The target is a thioesterase domain-containing protein from Actinomycetes, and the sequence shown may be a single domain of it. The binding site combines a helix carrying both small nonpolar and charged side chains with neighbouring strands and loops.

Target sequence: MTAADAAPATDDIASIEGIGAGTDHGDGDGDGDGVADADAVRLAAQINEARGEIERRMGILLTEASPERLVATMPVEGNRQPYGLLHGGASVVLAETLGSVGANLDAPPGSMAVGIEINASHHRSATSGTVTAVATRIRSGRTLVTYDIRITDDAGQVTCTCRLTCMIRSGLPTGAQEPLRT

The starting design is a 91-residue minibinder: MYEIILYYKKKRREVTLEELLETIRELLRDKKGEELVFILERGGAAQVMVWIYFDSKGKLKVKVYEPREIEDEEVKEILRRVKEAIKEELS

Predicted structure:
Amino acid sequence: MTAADAAPATDDIASIEGIGAGTDHGDGDGDGDGVADADAVRLAAQINEARGEIERRMGILLTEASPERLVATMPVEGNRQPYGLLHGGASVVLAETLGSVGANLDAPPGSMAVGIEINASHHRSATSGTVTAVATRIRSGRTLVTYDIRITDDAGQVTCTCRLTCMIRSGLPTGAQEPLRT
Amino acid sequence: MYEIILYYKKKRREVTLEELLETIRELLRDKKGEELVFILERGGAAQVMVWIYFDSKGKLKVKVYEPREIEDEEVKEILRRVKEAIKEELS
């Protein structure tokens, strides 16, 4: 039996038909009430469906998404540098991913965001388990959007801090696919 | 060992496996445009996310998101129990 044959149980379930495509009730996108958590989690699920190759290889799992705040996890295993610690560059990819998702959620329809600068400071090594990244929007302008990203280990200790700047571009690059759904 | 965090009807709850399964059966019986997400956590960190919803054609979709292929027997058992609950309710 291979891993492909033991793929998650959902392959069979995904073909199960159902009835009842009801319309959701209009809910505000209230930032300060508990409703935002559920909407942010649903959007994260949608975005996970369209994860790119590097996010899949590194095991990046988005759990909350909004233009203002994003949360994701990434395992240390499979992302280690030669001495067995989480690779500093892996933290940077995680940070870039979160900020880019946020920036593209922030961008108007027909535009996209591309990262143009990231910086990182590595404060503590992660040796095992899972790191959690939280991105928060610093500023949303007409042409630039910036994010602060904090990464913590399982004990809640900060391992890395980053700032990402994205540029908002109108139109799609040559060969681009439409990355966002609302 | 794994905590189950359920998001259903815009509420977040930590639940037992039996409570999760009961909620999934409720979703399937209602047959509305409802949806649910649950997350399996270990040590406070999300390890698996599952999204159960009805698409625009009214077909049930179950999407599982995981960072690595699942080797944990507890996770496999949880997902197996979810699959069986769905099959029973739709039969």
């Amino acid at each position: 039996m291979t891993a492909a044959d033991a793929a998650p149980a959902t392959d069979d379930i995904a073909s199960i038909e159902g009835i009842g495509a009801g319309t959701d009730h209009g809910d505000g996108d209230g930032d300060g009430d508990g409703v935002a958590d559920a909407d942010a989690v649903r959007l994260a699920a949608q975005i996970n469906e369209a994860r790119g190759e590097i996010e899949r290889r590194m095991g990046i799992l988005l759990t909350e998404a909004s233009p203002e705040r994003l949360v994701a996890t990434m395992p240390v295993e499979g992302n280690r540098q030669p001495y067995g610690l989480l690779h500093g560059g892996a933290s940077v990819v995680l940070a870039e991913t979160l900020g880019s998702v946020g920036a593209n959620l922030d961008a108007p329809p027909g535009s996209m965001a591309v990262g143009i600068e990231i910086n990182a400071s590595h404060h503590r090594s992660a040796t095992s388990g899972t790191v959690t990244a939280v991105a928060t929007r610093i500023r949303s302008g007409r042409t630039l959007v910036t994010y602060d990203i904090r990464i913590t280990d399982d004990a809640g200790q900060v391992t890395c801090t980053c700032r990402l700047t994205c540029m908002i571009r109108s139109g799609l690059p040559t060969g681009a696919q439409e990355p966002l759904r609302t | 060992m794994y905590e189950i965090i359920l998001y259903y009807k815009k509420k977040r709850r930590e639940v037992t496996l039996e409570e999760l399964l009961e909620t999934i059966r409720e979703l399937l019986r209602d047959k509305k445009g409802e949806e649910l997400v649950f997350i399996l956590e270990r040590g406070g960190a999300a390890q698996v996310m599952v999204w159960i919803y009805f698409d625009s054609k009214g077909k049930l979709k179950v999407k599982v998101y995981e960072p690595r292929e699942i080797e944990d027997e507890e996770v496999k058992e949880i997902l197996r129990r979810v699959k069986e609950a769905i099959k029973e309710e739709l039969s």

All structures are computed, and each mutation's effect is inferred from a prediction of the interface, not measured. Mutations are always in the binder, and each variant is made from, and compared with, the best design so far.

At the start, the binder's strands lie across the target helix, with binder Tyr7, Val37, Met49 and Trp51 covering target Val41 and Ala45. Binder Lys10, Glu35 and Lys63 form salt bridges with target Asp39, Arg42 and Glu49, respectively.

The first variant, Ser56Gly, is predicted to be tolerated. Neither residue at this loop position makes a steady contact with the target, and although the pose shifts, the starting design is retained.

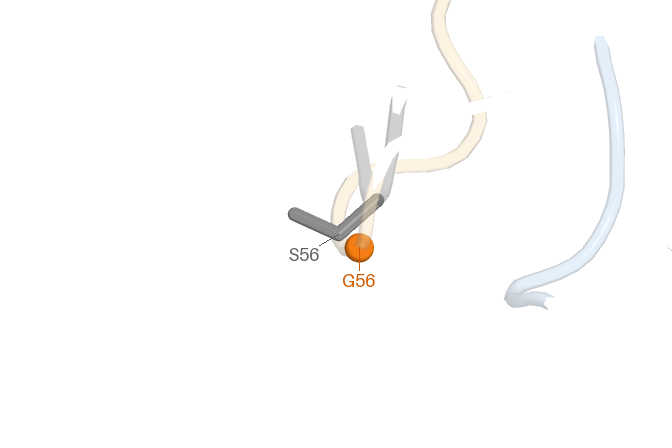
Ser56Gly, with no target residue near enough to draw; close-ups show the old side chain in gray, the new in orange and target residues in blue. In every panel, a dashed line is a polar contact in that particular model; a bond that most other predictions lack is treated as absent in the text.

Tyr65Ile with Leu79Met lowers predicted affinity. Binder Tyr65, on the fifth strand, rests against target Ala45, Asn48 and Glu49, hydrogen bonding to Glu49 and the Ala45 backbone. Isoleucine touches target Ala45, Asn48 and Leu61 but has no hydroxyl to form these bonds. Position 79, in the second helix, stays clear of the target, so the lost bonds are the likelier cause.

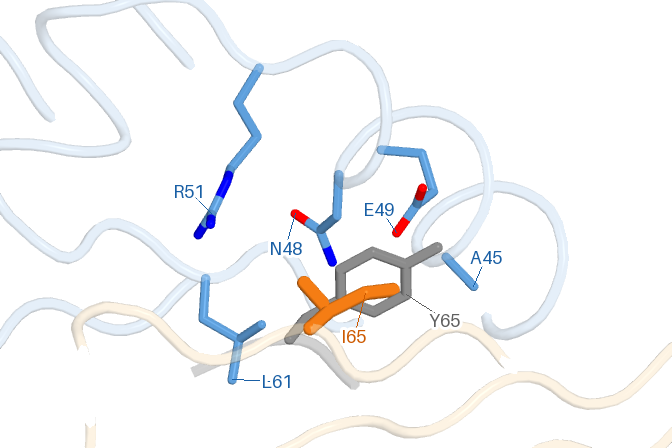
Tyr65Ile with target Ala45, Asn48, Glu49, Arg51 and Leu61.

Glu35Arg with Tyr65Phe is predicted to be severely damaging, and no reliable pose emerges. The first mutation replaces the loop glutamate that pairs with target Arg42 by a positive charge, while the second removes the tyrosine hydroxyl. Either could be responsible.

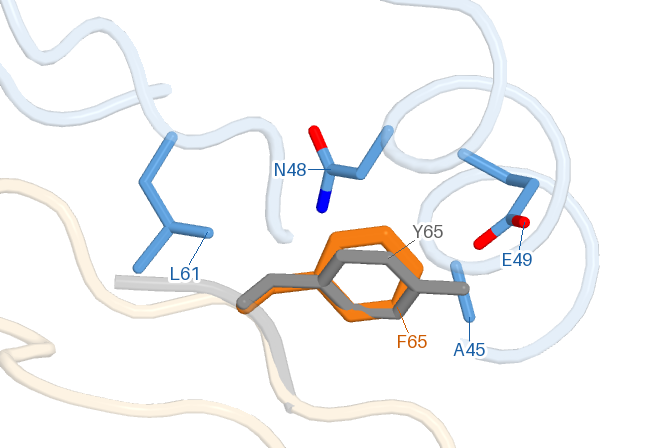
Tyr65Phe, laid onto the earlier pose, with target Ala45, Asn48, Glu49 and Leu61.

For Ala45Met with Val62Ile, predicted affinity is far lower, and the binder cannot be placed with confidence. Binder Ala45, on the fourth strand, sits against target Thr130, where methionine may not fit. Position 62 had no steady target contact, but an effect on the binder's own fold cannot be excluded.

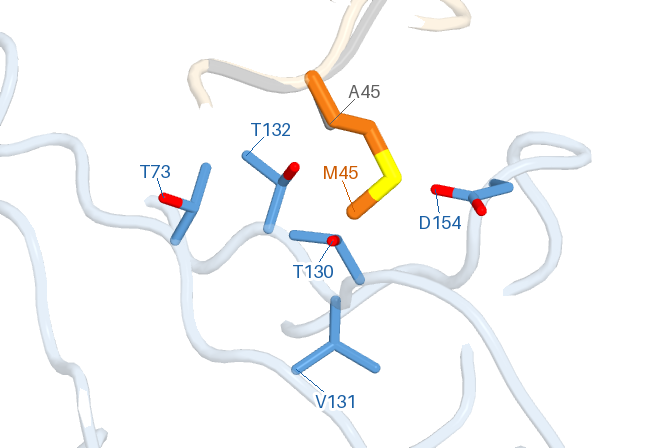
Ala45Met, laid onto the earlier pose, with target Thr73, Thr130, Val131, Thr132 and Asp154.

Tyr7Leu with Pro67Ala is predicted to be strongly damaging. On the first strand, leucine keeps the tyrosine's contact with target Val41, while loop residue 67 exchanges target Gly59 and Pro75 for Leu61. The pose shifts, bringing the binder's second helix against target Ile16 and breaking the salt bridge from binder Lys10 to target Asp39. The loss cannot be assigned to either mutation alone.

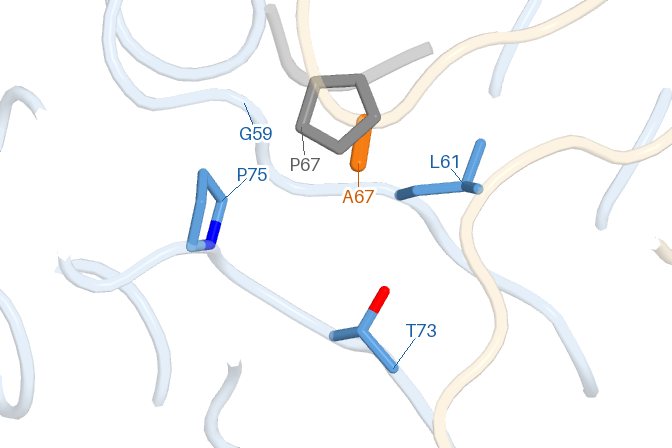
Pro67Ala with target Gly59, Leu61, Thr73 and Pro75.

Val37Ile is predicted to be advantageous and gives a new best design so far. Valine at this third-strand position touches target Val41, whereas isoleucine also reaches target Arg42. The extra carbon probably fills space against the helix while keeping the branched shape that suits a strand. Binder Lys63 also gains a contact with target Asp5.

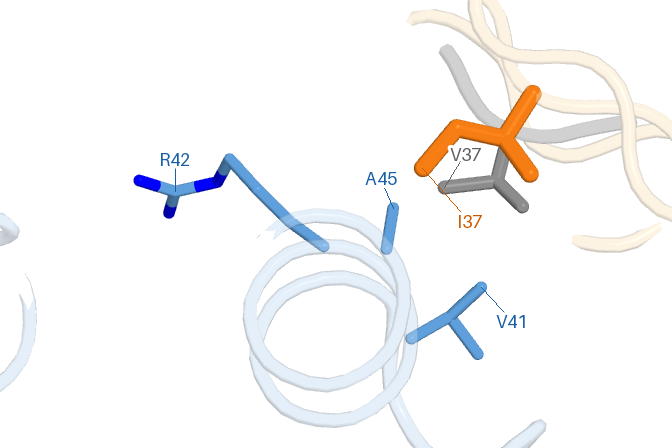
Val37Ile with target Val41, Arg42 and Ala45.

With Ala46Glu, predicted affinity falls sharply and no dependable pose is found. The backbone of binder Ala46 hydrogen bonds to target Thr73, holding the fourth strand close to the target's sheet. A longer, charged side chain probably cannot be accommodated at such close range.

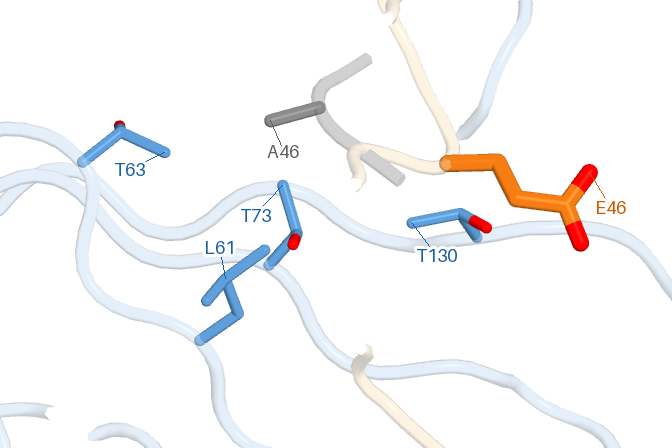
Ala46Glu, laid onto the earlier pose, with target Leu61, Thr63, Thr73 and Thr130.

Pro67Ser with Lys83Met raises predicted affinity, and both mutations are carried forward. Serine only grazes the target around Gly59 and Pro75, where proline made firm contact, and position 83 in the second helix has no steady partner before or after. The pose shifts and binder Lys63 loses target Asp5. These contacts do not explain the gain, though they suggest that the proline is dispensable.

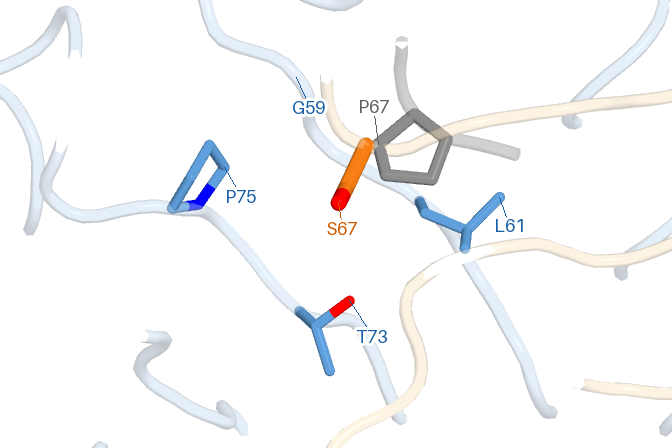
Pro67Ser with target Gly59, Leu61, Thr73 and Pro75.

Glu35Lys with Met49Leu is predicted to be highly damaging. Lysine puts a positive charge beside target Arg42 in place of a salt bridge. On the fourth strand, methionine lies against target Ala45 and Thr63, which the shorter, branched leucine only brushes. Binder Ile39 also loses target Thr63 as the pose shifts. Both charge repulsion and looser packing may contribute.

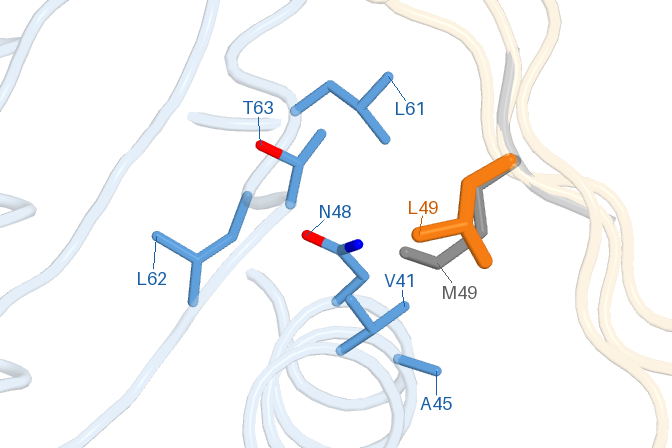
Met49Leu, with the old binder laid onto the new pose, and target Val41, Ala45, Asn48, Leu61, Leu62 and Thr63.

Trp51Tyr leaves predicted affinity about the same and is not kept. Tryptophan on the fourth strand covers target Ala45 and Gln46, while tyrosine covers Arg42 and Ala45 in a shifted pose. Either aromatic ring appears able to lie over the small target alanine.

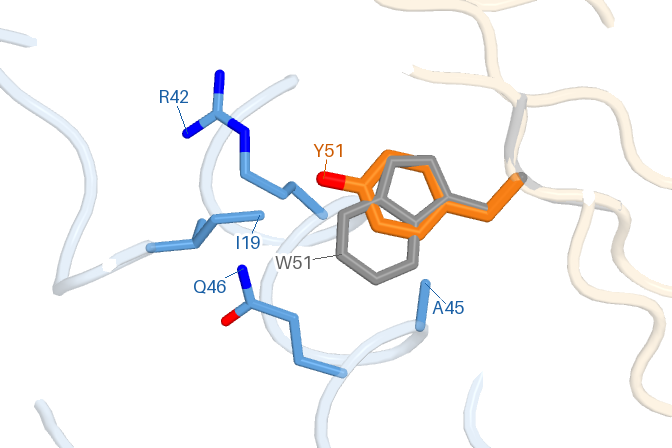
Trp51Tyr, with the old binder laid onto the new pose, and target Ile19, Arg42, Ala45 and Gln46.

Tyr7Phe with Phe54Asp is predicted to be tolerated, without displacing the best design so far. Phenylalanine preserves the contact with target Val41, which suggests that the hydroxyl at position 7 matters little. Position 54, on the fourth strand, has no steady target contact in either form.

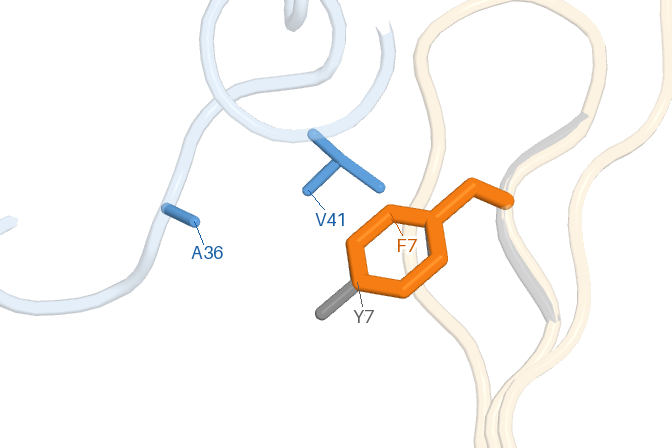
Tyr7Phe, with the old binder laid onto the new pose, and target Ala36 and Val41.

For Ile39Phe with Gly43Lys, predicted affinity is higher, and this variant becomes the best design so far. On the third strand, isoleucine touches target Thr63, while the larger phenylalanine spans Thr63 and Val41. In the following loop, lysine lies against target Asp154, which glycine scarcely reached; the charges are complementary, although no salt bridge is seen. Binder Met49 also gains target Ala44 as the pose adjusts. Fuller packing is a plausible explanation, but the share of each mutation is unknown.

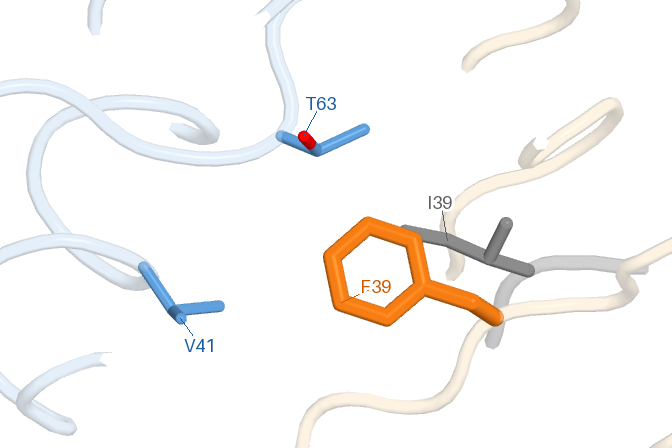
Ile39Phe with target Val41 and Thr63.

Glu69Met is predicted to be neutral and is set aside. This loop position has no steady target contact with either side chain. The shifted pose adds contacts elsewhere, with target Ile13, Glu17 and Ile19, but they bring no evident benefit.

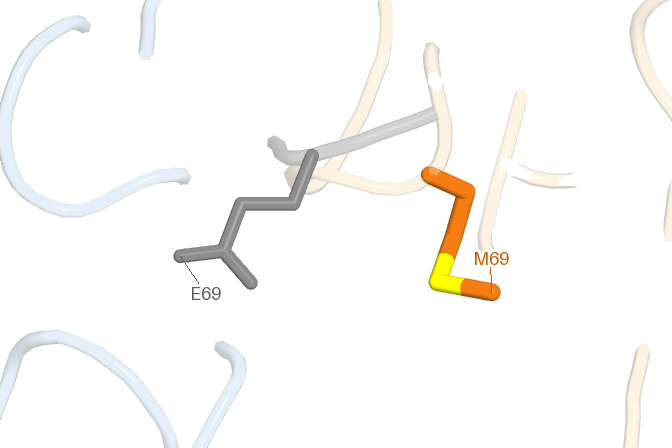
Glu69Met, with the old binder laid onto the new pose and no target residue near enough to draw.

Trp51Tyr, now made alongside Phe39 and Lys43, is again predicted to be tolerated. Tyrosine keeps target Ala45 but gives up Gln46, and binder Tyr7 gains target Ala36. The Gln46 contact therefore seems expendable, though tryptophan is retained.

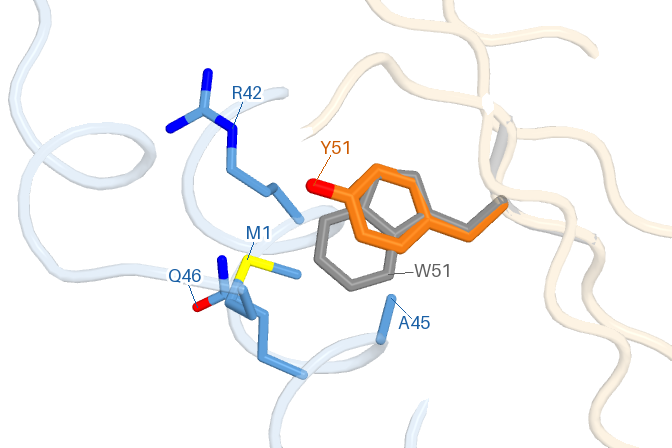
Trp51Tyr, with the old binder laid onto the new pose, and target Met1, Arg42, Ala45 and Gln46.

Glu66Tyr makes little difference to predicted affinity and is not adopted. This fifth-strand residue hydrogen bonds to target Arg51 through its backbone, and the bond survives the substitution, which probably explains why a very different side chain is accepted.

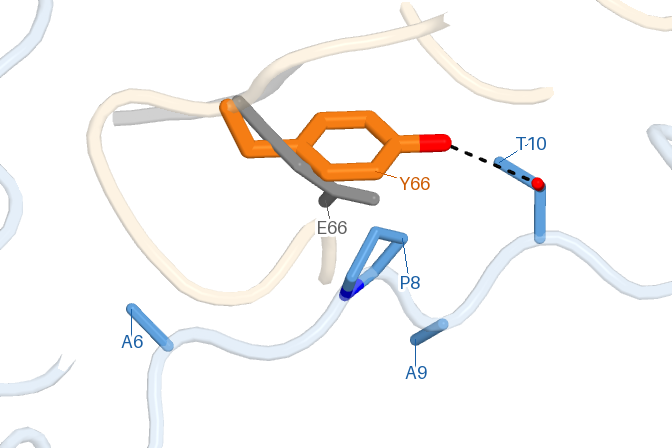
Glu66Tyr, with the old binder laid onto the new pose, and target Ala6, Pro8, Ala9 and Thr10.

Glu35Leu with Lys63Gln is predicted to be damaging. Leucine still touches target Arg42 but cannot pair with its charge, and glutamine on the fifth strand makes only glancing contact with target Glu49. Two salt bridges to the helix disappear together, which is the likely cause, but their separate values are unresolved.

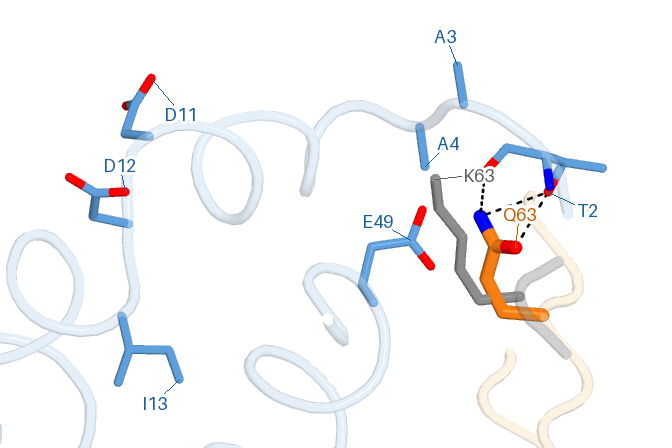
Lys63Gln with target Thr2, Ala3, Ala4, Asp11, Asp12, Ile13 and Glu49.

With Ile37Tyr, predicted affinity is lower. Tyrosine keeps target Val41 and Arg42 and adds Ala45, yet the pose shifts and the salt bridges from binder Lys10 to target Asp39 and from binder Glu35 to target Arg42 both break. The ring appears too bulky for a space that isoleucine fills without disturbing its neighbours.

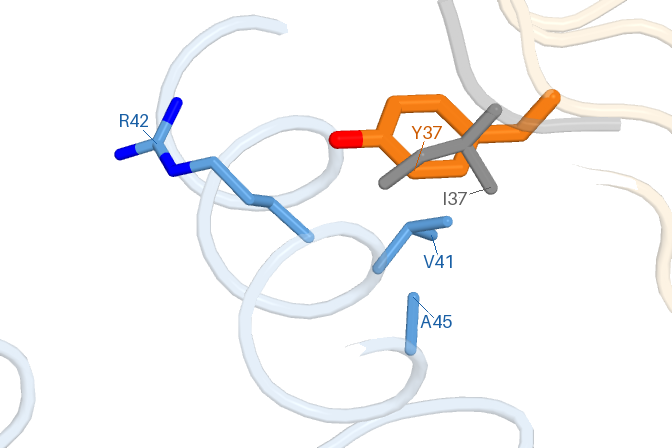
Ile37Tyr with target Val41, Arg42 and Ala45.

The best design overall carries Val37Ile, Ile39Phe, Gly43Lys, Pro67Ser and Lys83Met. Its predicted affinity is far higher than that of the start, and its interface is modelled with confidence. In this model, binder Met83 touches target Ala3, and binder Lys61 forms a salt bridge with target Asp11.

Final sequence: MYEIILYYKKKRREVTLEELLETIRELLRDKKGEELIFFLERKGAAQVMVWIYFDSKGKLKVKVYESREIEDEEVKEILRRVMEAIKEELS

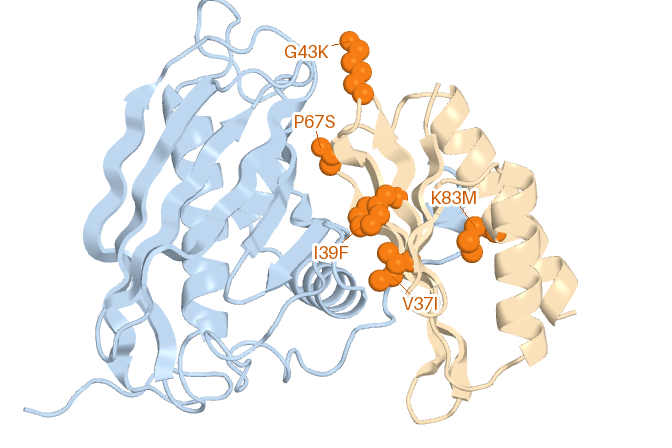
The final complex, with the target in pale blue, the binder in pale orange and side chains that differ from the start as orange spheres.

The predictions favor a binder that covers target Val41, Ala44, Ala45 and Thr63 with closely fitted hydrophobic side chains. Isoleucine suits binder position 37 better than valine or tyrosine, and positions 7 and 51 each accept more than one aromatic residue. Phe39 with Lys43 is favored as a pair, as is Ser67 with Met83. Methionine is the safer choice at 49, although leucine was only tried with a second mutation.

Around this patch, the predictions favor complementary charges: binder Lys10 for target Asp39, Glu35 for target Arg42 and Lys63 for target Glu49, with binder Tyr65 also hydrogen bonding to Glu49. Every variant that replaces Glu35 or Tyr65 has lower predicted affinity, though none isolates either residue. Binder positions 45 and 46, beside target Thr130 and Thr73, appear best kept small, with the evidence clearest at 46. The changes to avoid are positive charge at 35, loss of the hydroxyl at 65, bulk or charge against the target's sheet at 45 and 46, and side chains large enough to push the salt bridges apart.